Mutating a nanobody against a prophage regulatory protein

We start with a nanobody that sits with all three CDR loops against a prophage regulatory protein from Alphaproteobacteria.

Target sequence: MQILMKTPDVCAATGMKRPTLYEHMAKGLFPRPIKLGPKLATWPQAEVARMNAARIAGKDEEEIKALVVALTSERKNCV

Starting nanobody: QVQLVETGGGLVQAGGSLRLSCAASGRAFDLLIMAWFRQAPGTEREFVALIDSGGGTHYADSVKGRFVISRDNDKNMAYLQMNSLKSEDTAIYYCGADPFGGDYEYYSPSNVDYWGQGTQVTVSS

Modelled complex:
Amino acid sequence: MQILMKTPDVCAATGMKRPTLYEHMAKGLFPRPIKLGPKLATWPQAEVARMNAARIAGKDEEEIKALVVALTSERKNCV
Amino acid sequence: QVQLVETGGGLVQAGGSLRLSCAASGRAFDLLIMAWFRQAPGTEREFVALIDSGGGTHYADSVKGRFVISRDNDKNMAYLQMNSLKSEDTAIYYCGADPFGGDYEYYSPSNVDYWGQGTQVTVSS
């Protein structure tokens, strides 16, 4: 089961505060949200877990950007 | 980081109009909720209007029907068109930005991550 996480949950799970999360998204270092409505940003829990795992593994910036692209592309395969 | 600069303030007679602009620096402007707040002397900063990333708008009751918020994502700009101005609209107007949004029953200064320096609007009778 895939849970969609809201901003406070993502910040808690990643250790990032809101300005840092925003900057990472702007630089392609974190996936952009799925907007469930105009005011509701969410992220798949699996994507947050994958980003955490990559950071823990010490992946460099280019590897992180590639992961973000891959995760975003994989969203199209969900049923 | 986002930096915000307001322009367009000034002196205007009651019943008149004024258009405020907010220029945002930085990346990913399209993610931001853009908002206007105002503060009269001796009061707390109060919500005026917002426009979310999808173009949806919300207004304080005191300005509904008179003010129109808009955005231009190509220019990294948000605007507040203020019509039918009243003396009680006199305040410093602040542009604010919130990159994430949420389910807000109301919008307050605590929702805003980035602030401009403010621009004075004075409505004379």

Numbering is sequential along each chain, not by an antibody scheme. Every structure and change in binding here comes from computation, not measurement.

CDR1 lies on the target's helix around Y22, and CDR2 meets the target's K35 and P38. In CDR3, F100 nestles among the target's T7, R18, L21, Y22, M25 and W43. The nanobody's aspartates form salt bridges to the target: D30 to R32, D103 to K6, and both D98 and D113 to R18.

1. We first change D to S at position 52 and D to A at position 103, and predicted binding is weaker than at the start. D52 rested against the target's P38, and D103 paired with its K6. No reliable pose emerges. Losing two negative charges near a basic surface may hurt, but we cannot apportion the cost.

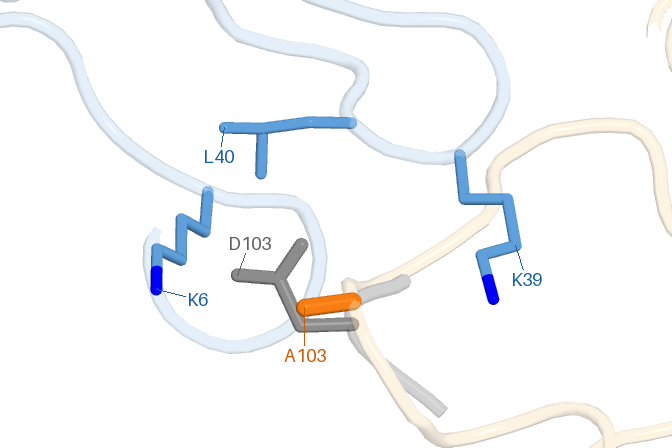
D to A at position 103 near the target's K6, K39 and L40, with the old side chain gray, the new one orange and target residues blue. The close-ups each come from a single predicted structure, whose polar contacts are dashed; some don't hold up in repeat predictions, and the text doesn't count them.

2. Next come S to W at position 53 and G to W at position 54. This candidate scores above the start and becomes the best design so far. S53 offered a hydrogen bond to the target's K35, and G54 had no lasting contact. Now W53 covers the target's K35, P38, K39, L40 and A41, while W54 meets K35, G37 and P38. Broad rings plausibly suit this stretch of proline, glycine and long lysine stems.

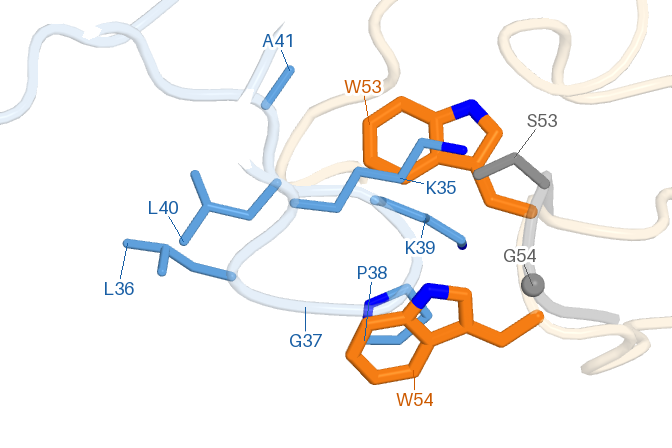
Tryptophan substitutions at positions 53 and 54, with target residues K35 through A41.

3. With W to I at position 53 and G to E at position 101, the predicted effect is negative, and the candidate cannot be placed confidently. Isoleucine has less surface to offer the target's K35 to A41 stretch. G101 only grazed the target's R18 and K39, and glutamate may crowd the loop despite its complementary charge. Either could be responsible.

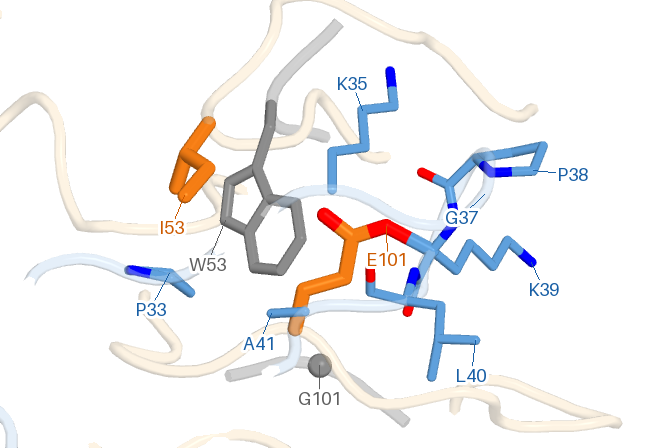
W to I at position 53 and G to E at position 101, with target residues including K35, P38 and K39.

4. Changing L to A at position 31 and I to L at position 33 is computed to be strongly unfavorable. L31 lay against the target's Y22, M25, R32 and P33, and I33 against its K39. Alanine would give up much of that packing, though without a trustworthy pose this is only an inference.

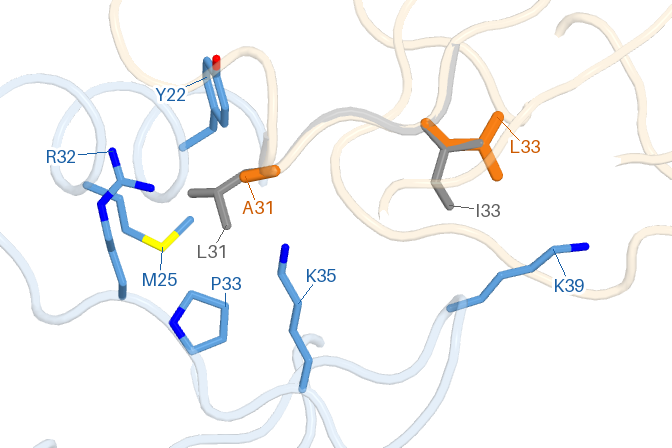
The mutations at positions 31 and 33, laid onto the earlier pose near the target's Y22, M25, R32 and K39.

5. Y to W at position 104 leaves predicted binding essentially unchanged, so we keep tyrosine. Y104 just brushed the target's R18, whereas W104 leans on the target's K39 and hydrogen-bonds to it through the backbone. Extra contacts need not bring a net gain.

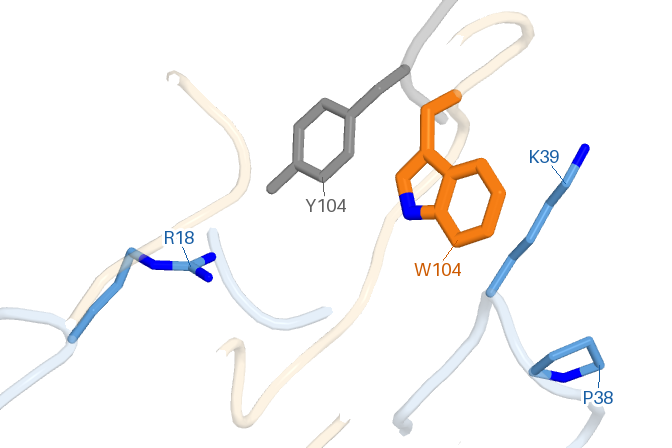
Y to W at position 104, with the target's R18, P38 and K39.

6. D to Q at position 52 is predicted to destabilize the complex greatly. D52 sat against the target's P38 and K39, and with glutamine there is no dependable pose. This single mutation suggests that aspartate's short reach, its negative charge, or both suit this spot between the loops.

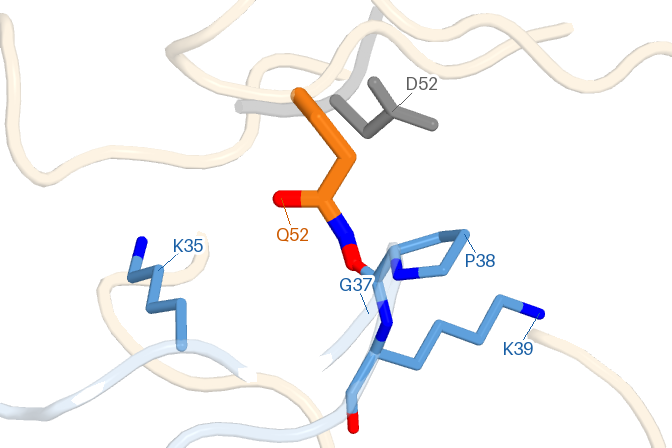
D to Q at position 52, with the target's K35, G37, P38 and K39.

7. Now we take F to M at position 29 and D to W at position 113, and predicted binding is much weaker. F29 hardly met the target's Y22, while D113 had a salt bridge to its R18. The pose becomes uncertain. The lost charge pair is a reasonable suspect, although F29 may also support its own loop.

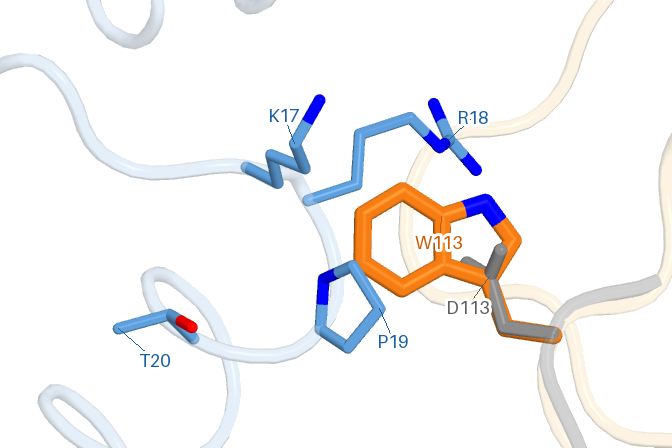
D to W at position 113, laid onto the earlier pose beside target residues K17 through T20.

8. For A to L at position 28 with F to L at position 100, the predicted effect is positive, and both are carried forward. L28 keeps alanine's contacts with the target's Y22 and A26 and also reaches M25. L100 still touches the target's T7, L21, M25 and W43, but lets go of R18 and Y22. The nanobody's D30 also gains a salt bridge to the target's K35. The hydrophobic fit may be better, but neither mutation is tested alone.

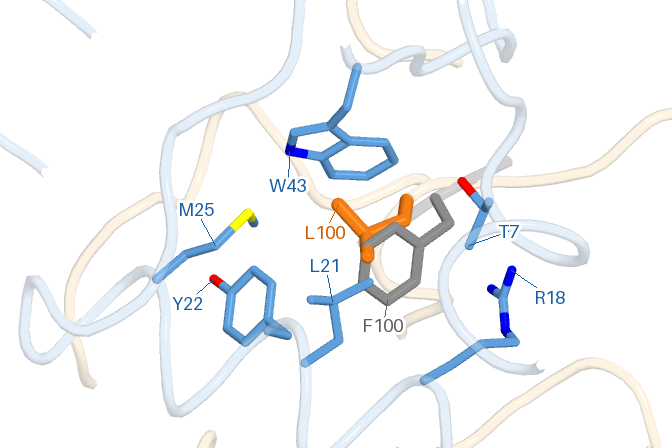
F to L at position 100, with the target's T7, R18, L21, Y22, M25 and W43.

9. L to M at position 31 with D to S at position 52 scores far below the best design so far. L31 was touching the target's Y22, M25 and P33, and D52 its P38 and K39. No convincing pose shows what replaces those contacts. Both positions have appeared in unfavorable candidates before, so either could matter.

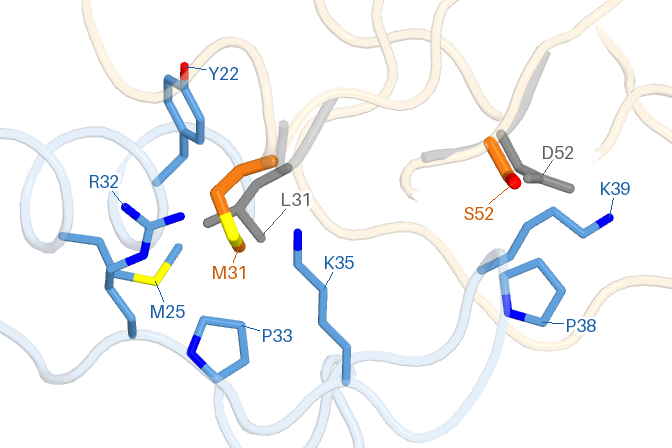
L to M at position 31 and D to S at position 52, with target residues including Y22, M25, P38 and K39.

10. P to F at position 99 is predicted to stabilize the complex, and we keep it. Like proline, F99 touches the target's Y22 and makes a backbone hydrogen bond to R18, but its ring also reaches L21 and M25. Fuller coverage of this hydrophobic helix face seems to outweigh some losses, including the backbone hydrogen bond from the nanobody's L28 to the target's Y22.

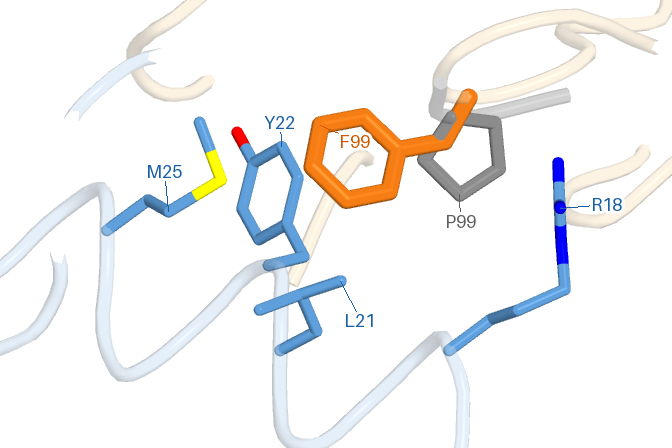
P to F at position 99, with the target's R18, L21, Y22 and M25.

11. L to F at position 28 together with Y to H at position 114 is computed to be highly unfavorable. F28 retains the target's Y22, M25 and A26 and adds R32, while H114 loses tyrosine's faint touch on P19 and Y22. The nanobody's Q1 and R27 also lose contacts. The larger ring may displace its neighbors, but the contacts do not clearly explain so large a drop.

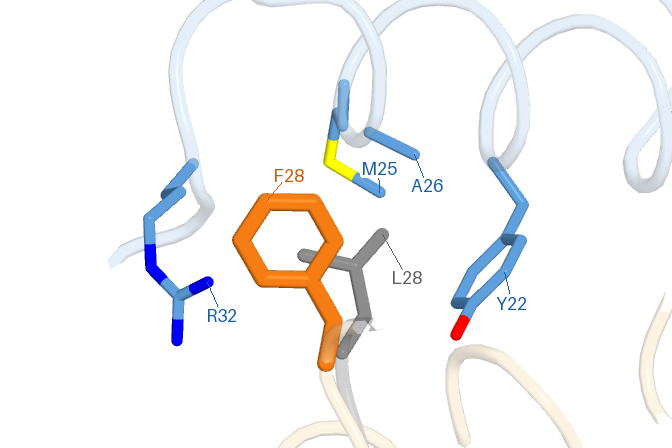
L to F at position 28, with the target's Y22, M25, A26 and R32.

12. With D to W at both positions 52 and 98, predicted binding is far weaker. W52 keeps the target's K39 but loses P38, and W98 forfeits the salt bridge to the target's R18 with no stable contact in return. The pose shifts, and the nanobody's V2 and R27 lose their hold on the helix. Bulk appears to be a poor substitute for these charges.

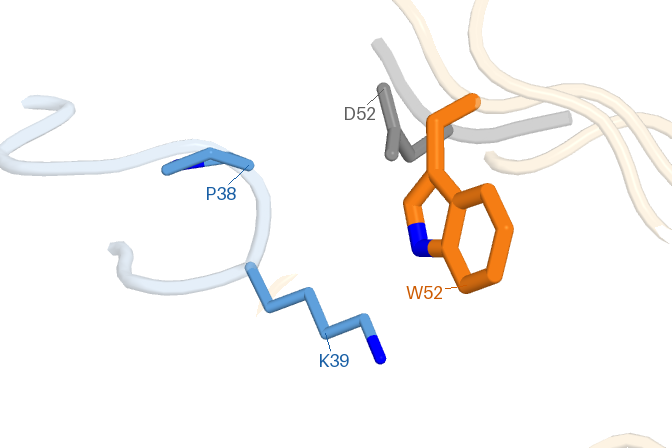
D to W at position 52, with the target's P38 and K39.

13. W to S at position 53 plus W to D at position 54 has a large negative predicted effect. The two rings covered the target's K35 to A41 stretch, with W53 also hydrogen-bonding to the backbone of G37 and P38. Small polar replacements yield no reliable pose, suggesting that an added negative charge cannot make up for that coverage.

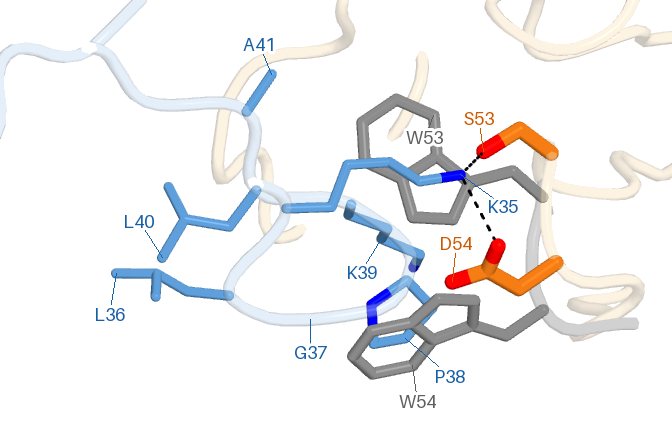
W to S at position 53 and W to D at position 54, with target residues K35 through A41.

14. L to Y at position 50 is computed to be favorable and gives a new best design so far. Leucine had no persistent target contact, whereas tyrosine reaches the target's K39. The nanobody's G102 and Y104 gain backbone hydrogen bonds to that lysine, and W53 gains one to the target's P38, though D52 loses touch with K39. The ring may help settle this target loop.

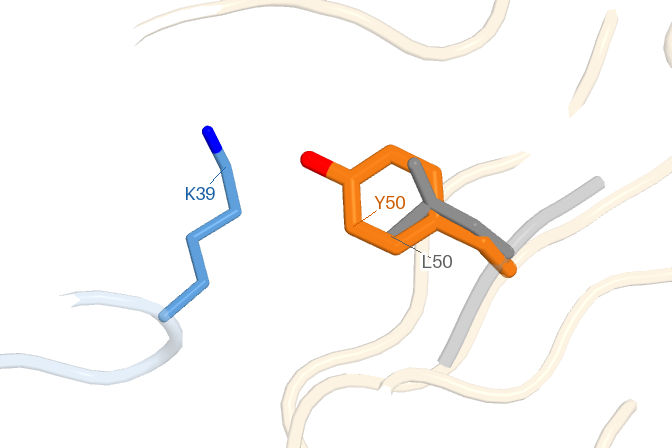
L to Y at position 50, with the target's K39.

15. W to S at position 53, this time alone, makes predicted binding much weaker. Serine hydrogen-bonds to the target's K35 and the backbone of P38, but the ring's broad packing is gone. The nanobody's D30 also loses its bonds to the target's K35. Here we isolate W53's value, which probably lies largely in its surface area.

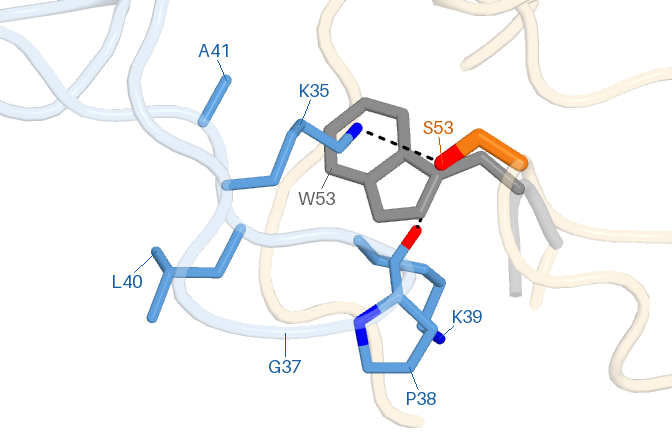
W to S at position 53, with target residues including K35, P38 and A41.

16. R to N at position 27 with V to I at position 112 scores above the best design so far, and both stay. R27 only skimmed the target's Y22 and A26, whereas N27 rests on A26 and hydrogen-bonds to its backbone. Position 112 has no steady target contact either way. The new bond is a plausible explanation, though an indirect contribution from isoleucine remains possible.

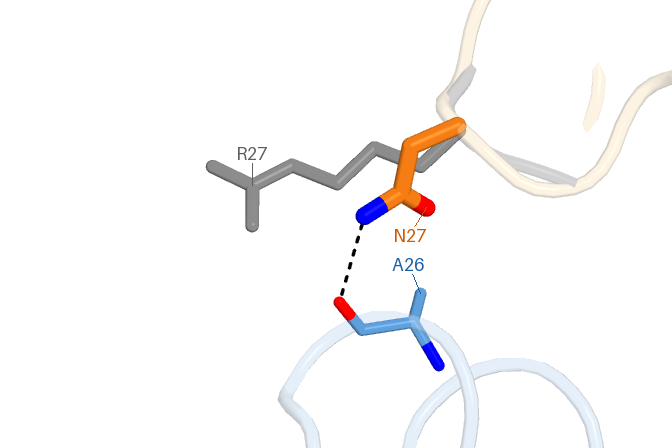
R to N at position 27, with the target's A26.

Candidate 16 is the best overall. It scores far above the start, with a confidently predicted interface, and carries N27, L28, Y50, W53, W54, F99, L100 and I112.

Final nanobody: QVQLVETGGGLVQAGGSLRLSCAASGNLFDLLIMAWFRQAPGTEREFVAYIDWWGGTHYADSVKGRFVISRDNDKNMAYLQMNSLKSEDTAIYYCGADFLGGDYEYYSPSNIDYWGQGTQVTVSS

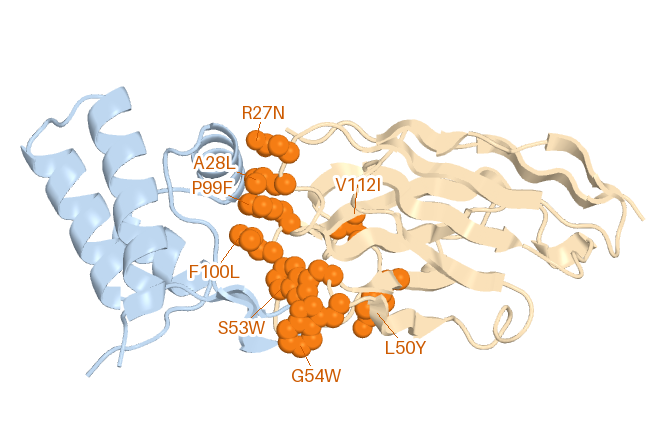
The final complex, with the target pale blue, the nanobody pale orange and side chains that differ from the start as orange spheres.

So what does this target want? On its K35 to A41 stretch, the predictions favor broad aromatic side chains: above all the nanobody's W53, with W54 alongside. Tyrosine at position 50 is favored too, although its contact with the target's K39 is not among those in the final model. Around the target's Y22, M25 and W43, they favor hydrophobic packing from the nanobody's F99 and leucines 28 and 100, with L31 nearby and a short polar N27 at the edge.

The predictions also favor keeping the nanobody's aspartates: D30 for the target's R32 and K35, D98 and D113 for its R18, and D52 beside its P38. They argue against shrinking W53, replacing D52, or trading salt bridges for bulky rings, although that last lesson rests on paired mutations.